The target was a DNA-binding MarR family transcriptional regulator from Gammaproteobacteria.

Target sequence: MITEAELYLALRRLQQIGEQHAKRLGRRTGLTPLQLLVLRAIPELGAATIGQLAARLNLSQATLTTVLDRMEERGLLQRVRDQDDRRKVRLLLSEAGREQSAAEPALLPEGFMARFSALSEWERQQLYAALLRLGMLMDETPPTETASRGHG

Starting minibinder sequence: MNVEELDPDEMASLLREFLSEGYITVEEFFDAVTLVPEYAQSGDPEIRRRIVELLRKYLRRRQ

Backbone model:
Amino acid sequence: MITEAELYLALRRLQQIGEQHAKRLGRRTGLTPLQLLVLRAIPELGAATIGQLAARLNLSQATLTTVLDRMEERGLLQRVRDQDDRRKVRLLLSEAGREQSAAEPALLPEGFMARFSALSEWERQQLYAALLRLGMLMDETPPTETASRGHG
Amino acid sequence: MNVEELDPDEMASLLREFLSEGYITVEEFFDAVTLVPEYAQSGDPEIRRRIVELLRKYLRRRQ
């Protein structure tokens, strides 16, 4: 039977690995992983609300706004209101933002994506499903999913 | 689509597609995708039938 301590130590090891990579990314590029996620999303989205971008990136709107403020202060991007819909904000990369994005720094530790891509598709999906399931189990507001069984 | 002709990698890809499009929950995705390695390793036709049944069920949600 897996103990609570065994689960905690496994999760802590992954967190420690991620933290070490985030420190290396910061030293090399000056970016946090969240900032890098935003930089990568901007060319894909065009005109979008802050709420839509936050949902795409799985962030709270408050968190995303803080990240965007910091990036704009650093000259990586600008926010411009959409002329047709003033509730929408367009995000424009600066030259510096485009240079950081073009360098393609890794979100995950070096070599991980090569090793992960070498797995079979079913093993990649099994790992991803387990990660998503653990996230749901650990969320303080767990889903009540009896209603989904009525589909049919 | 002929789900009976899918290999394990194609089964997993289709299950991920259902998840991404919102036709299945994370719980359904986890439950279905965990059968795929058992089939890939054993070739057990009963495990294969269970996966095919789930894939057909989820395809009906797309209409």

All structures and effects described here were computational predictions, evaluated at the binding interface, rather than measurements.

## Mutant 1: F30L

The binder bearing F30L was predicted to engage the target less tightly than the starting design, which remained the current lead. On the binder's second helix, Phe30 had rested against target Ala129, Ala130 and Arg133. The mutant could not be placed reliably, but the smaller leucine may have covered this patch less well than a flat ring.

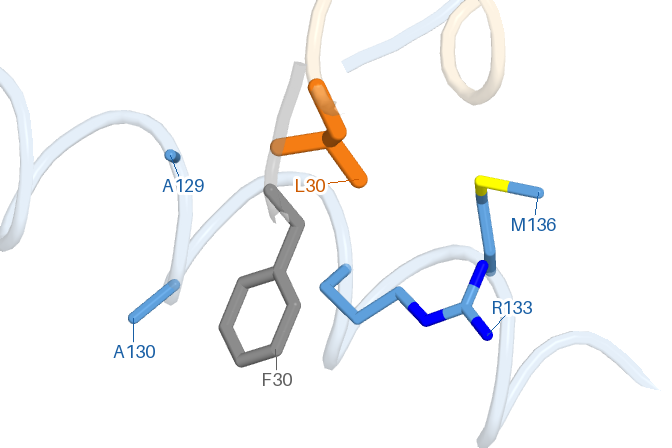
F30L, with the old side chain in gray, the new one in orange, and target Ala129, Ala130, Arg133 and Met136 in blue. Dashes in these pictures mark polar contacts in a single prediction; a bond that most other predictions lack is treated as absent in the text.

## Mutant 2: R16Y/F29T

As a result of R16Y/F29T, predicted affinity decreased, and the pair was dropped. Binder Arg16, on the first helix, had contacted target Gln125 and Tyr128, while Phe29, on the second, had met target Gln125 and Ala129. Packing around Gln125 may have suffered, although the mutant's placement was uncertain and neither change could be blamed individually.

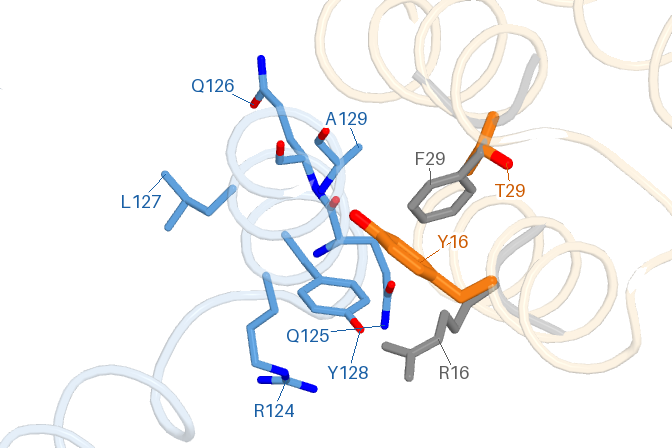
R16Y/F29T superimposed on the earlier design's pose, near target Gln125, Tyr128 and Ala129.

## Mutant 3: P37E

Under P37E, computed affinity moved downward, so proline was retained. Pro37, in the binder's second helix, had lain against target Trp122. No dependable complex emerged, but a charged glutamate was plausibly a poor partner for the largely nonpolar indole ring.

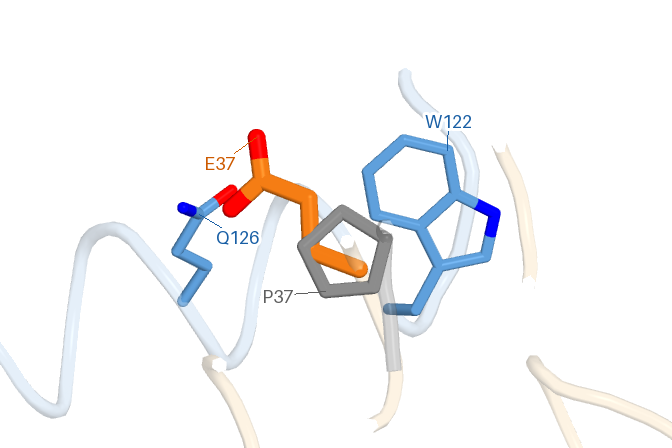
P37E superimposed on the earlier design's pose, beside target Trp122 and Gln126.

## Mutant 4: V26L/E27N

As for V26L/E27N, the binder ended up binding worse in the model, and neither change was kept. Early in the binder's second helix, Val26 had touched target Leu132 and Met136, and Glu27 had formed a salt bridge with target Arg133. Neutral asparagine could not preserve that charge pairing, and leucine may have crowded its neighbours, but the effects were not separated and the new geometry was unresolved.

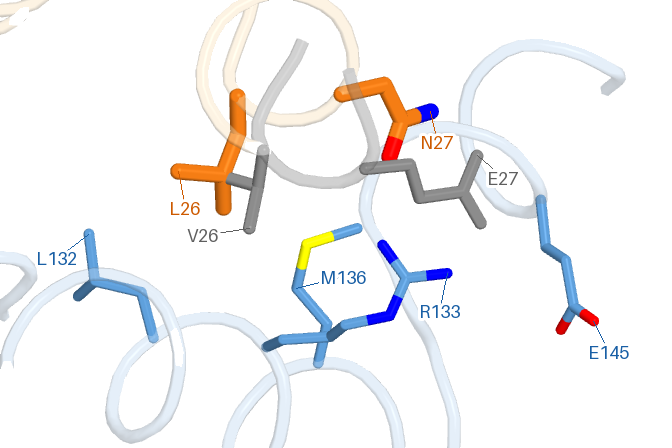
V26L/E27N with target Leu132, Arg133 and Met136.

## Mutant 5: A12S

The binder bearing A12S was expected to engage the target less tightly than the current lead and was set aside. Ala12, on the binder's first helix, had nestled among target Glu121, Trp122 and Gln125. Serine's contacts could not be established, though burying a hydroxyl there without a hydrogen-bond partner could have been costly.

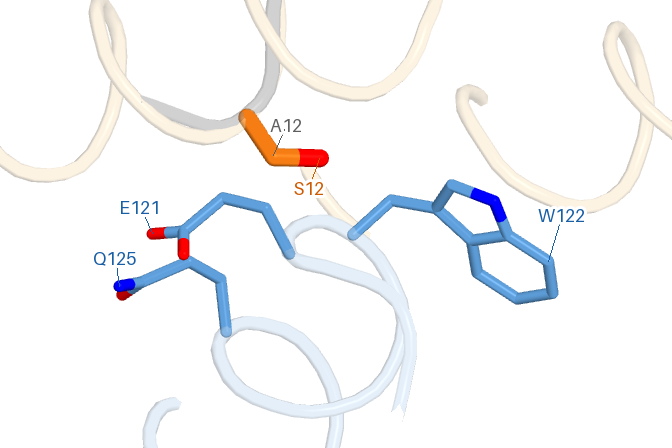
A12S overlaid on the earlier design's pose, among target Glu121, Trp122 and Gln125.

## Mutant 6: V36A

As a result of V36A, modelled affinity decreased, and valine stayed. Val36 had been one of the binder's second-helix residues bordering target Trp122. Trimming it probably removed useful nonpolar surface, although the mutant had no well-defined binding arrangement.

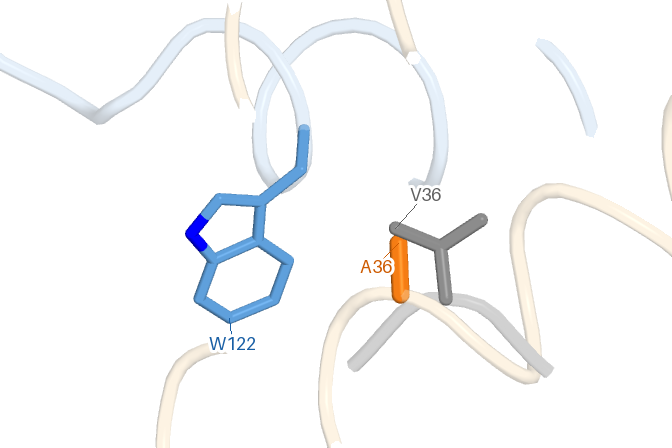
V36A beside target Trp122.

## Mutant 7: S13A

Under S13A, predicted affinity hardly moved, and the current lead stood. Ser13, on the binder's first helix, had only grazed target Glu121. Alanine made fuller contact with that residue, but this apparently contributed little.

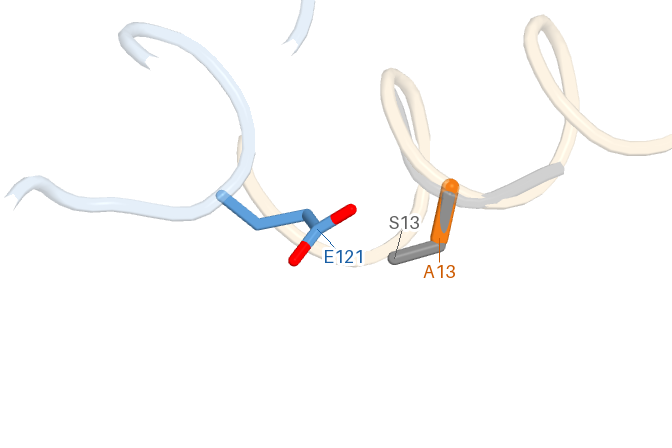
S13A beside target Glu121.

## Mutant 8: A12F

With A12F, the binder ended up with worse predicted binding, and the change was discarded. The mutant's position was uncertain, but a phenyl ring was probably too large for the space binder Ala12 had occupied among target Glu121, Trp122 and Gln125. Together with A12S, this suggested a site suited to a side chain both small and nonpolar.

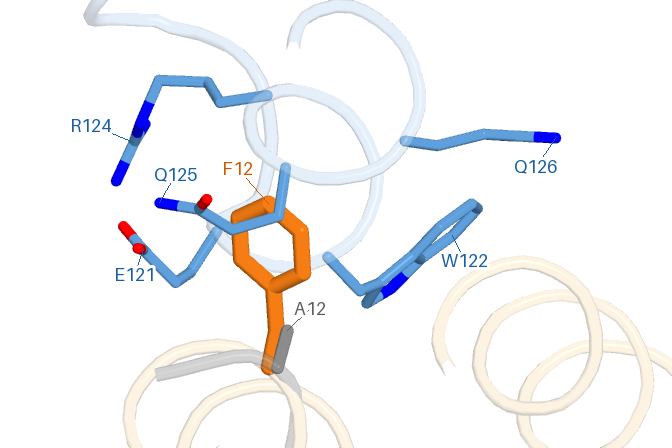
A12F overlaid on the earlier design's pose, near target Glu121, Trp122 and Gln125.

## Mutant 9: Q41R

The binder bearing Q41R was predicted to engage the target more tightly and became the current lead. Gln41, late in the binder's second helix, had brushed target Trp122, whereas arginine made no persistent contact with the target. The contacts therefore did not explain the gain.

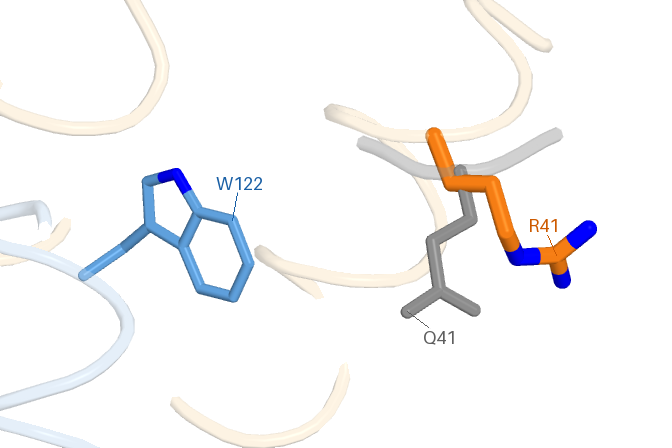
Q41R with target Trp122.

## Mutant 10: F30Y

Following F30Y, computed affinity held roughly level, and the current lead was unchanged. Binder Tyr30 covered target Ala129, Ala130 and Arg133, just as phenylalanine had. Given the loss with leucine, the aromatic ring seemed to be the useful feature, with the added hydroxyl merely tolerated.

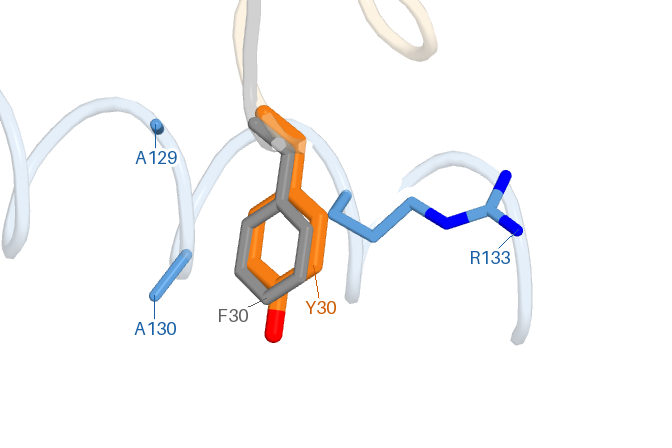
F30Y with target Ala129, Ala130 and Arg133.

## Mutant 11: S20D

Under S20D, predicted affinity moved upward, and the change joined Q41R in the current lead. In this comparison, neither serine nor aspartate at this site on the binder's first helix touched the target consistently. The added negative charge may have acted at a distance, but no direct contact accounted for the result.

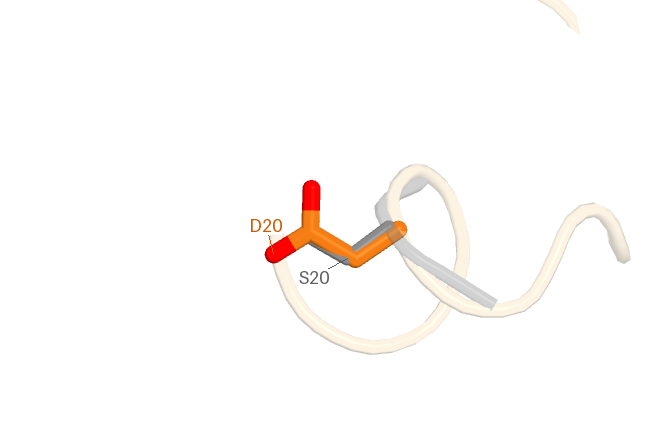
S20D, with no target residue near enough to be drawn.

## Mutant 12: L19F/F30Y

As for L19F/F30Y, the binder ended up binding better in the model, and both changes were carried forward. On the binder's first helix, Leu19 had scarcely reached target Leu132, whereas the larger Phe19 lay against both Leu132 and Gly150. Binder Tyr30 preserved the contacts with target Ala129, Ala130 and Arg133. Because F30Y alone had been neutral in an earlier lead, the added hydrophobic packing of Phe19 was the likelier source of the gain.

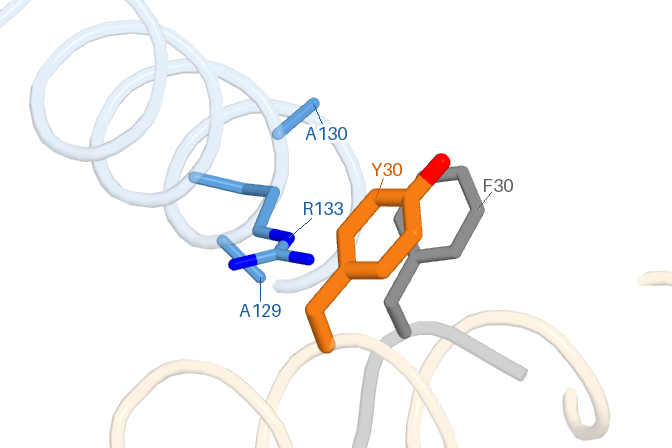
The F30Y change of this pair, with target Ala129, Ala130 and Arg133.

## Mutant 13: P8E/A12I

The binder bearing P8E/A12I was predicted to engage the target far less tightly than the current lead and was rejected. In the binder's first helix, Pro8 had contacted target Trp122, and Ala12 had fitted against target Glu121, Trp122 and Gln125. No trustworthy arrangement was obtained. Charge beside the indole, branched bulk at the alanine site, or both could have been responsible.

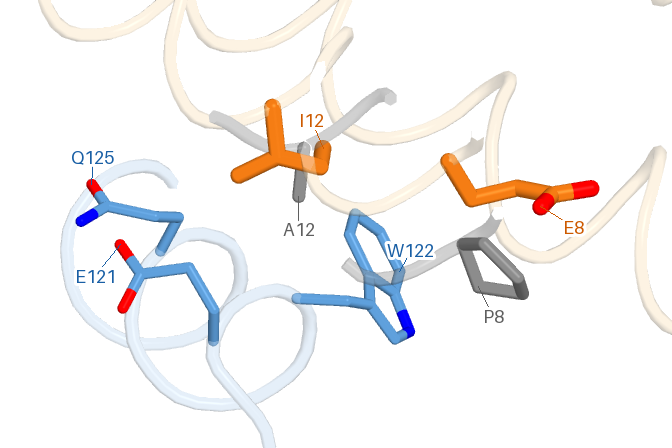
P8E/A12I with target Glu121, Trp122 and Gln125.

## Mutant 14: I24K/F29H

As a result of I24K/F29H, computed affinity decreased sharply, and the pair was dropped. Ile24, in a binder loop, had lightly touched target Gly150, while binder Phe29 had rested on target Ala129. The new contacts were undetermined. As with R16Y/F29T, a more polar residue at position 29 accompanied a loss, hinting at a hydrophobic preference, though neither mutant isolated it.

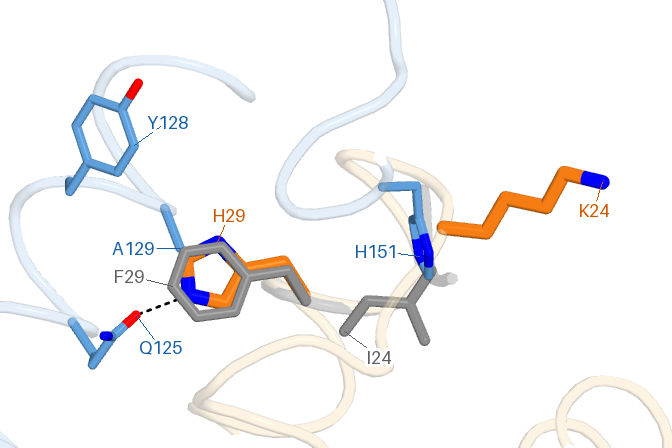
I24K/F29H with target Gln125, Tyr128, Ala129 and His151.

## Mutant 15: P37V

Under P37V, modelled affinity moved upward, and this mutant became the current lead. Binder Val37 kept proline's contact with target Trp122 and also reached Gln126. Elsewhere, binder Phe29 gained contact with target Tyr128 and Leu132, and binder Val33 with target Gln126, while binder Val36 parted from target Trp122. Replacing proline may have let the helix settle differently, with valine, unlike glutamate, preserving a nonpolar surface.

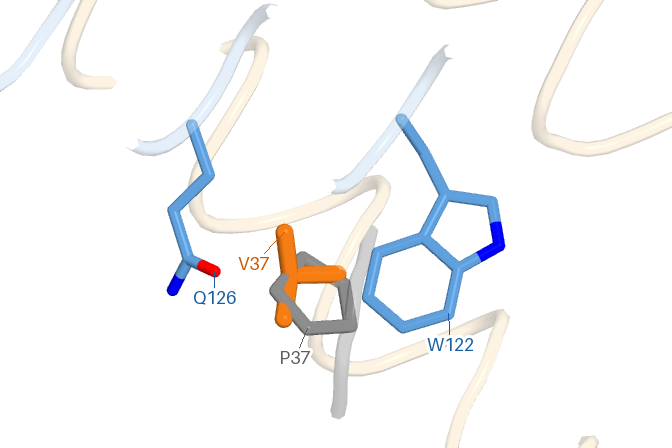
P37V beside target Trp122 and Gln126.

## Mutant 16: Y30K

With Y30K, the binder ended up with far worse predicted binding, so tyrosine was retained. Binder Lys30 still touched target Ala129, Ala130 and Arg133, but binder Phe29 lost its contacts with target Tyr128 and Leu132. Removing the ring and placing a positive charge near Arg133 probably weakened the site and loosened neighbouring packing.

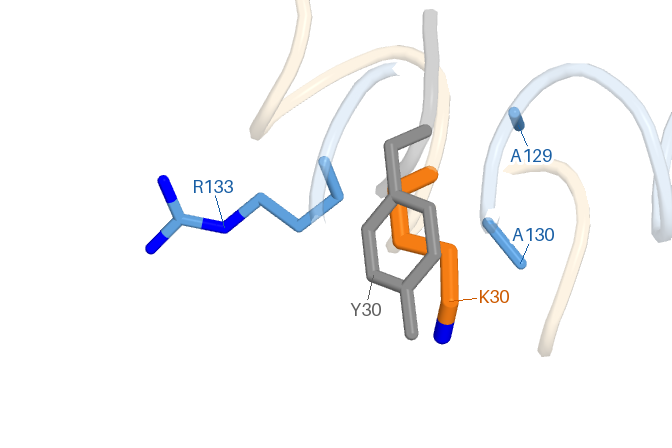
Y30K with target Ala129, Ala130 and Arg133.

## The resulting design

The best design overall was mutant 15, which carried L19F/S20D/F30Y/P37V/Q41R and was predicted to bind far better than the starting design.

Final sequence: MNVEELDPDEMASLLREFFDEGYITVEEFYDAVTLVVEYARSGDPEIRRRIVELLRKYLRRRQ

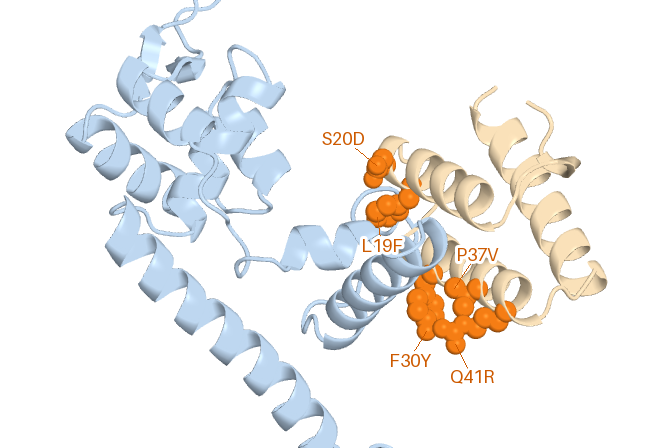
The whole final complex, with the target in pale blue, the binder in pale orange and the changed side chains as orange spheres.

The final interface was modelled with confidence and lay mainly along the target's helical stretch from Glu121 to Met136. At one end, the predictions favored surrounding target Trp122 with compact nonpolar residues, supplied by binder Pro8, Ala12, Val37 and Ala40. Further along, they favored broader hydrophobic coverage. Binder Val33 met target Gln125 and Gln126, binder Phe19, Val26 and Phe29 converged on target Leu132, and either phenylalanine or tyrosine at binder position 30 covered target Ala129, Ala130 and Arg133.

Polar contacts complemented this packing. Binder Asp9 hydrogen-bonded to the backbone of target Glu121 and Trp122, binder Arg16 to target Gln125, and the backbone of binder Asp20 to target His151, while binder Glu27 formed a salt bridge with target Arg133. The binder's Asp20 and Arg41 side chains were also favored, although their contribution remained unexplained.

The predictions disfavored polarity or bulk at binder position 12, leucine and especially lysine at 30, glutamate at 37 and, at least in the starting design, shortening Val36. Less certainly, because the changes came in pairs, they also favored keeping binder Pro8, Arg16, Ile24, Val26, Glu27 and Phe29.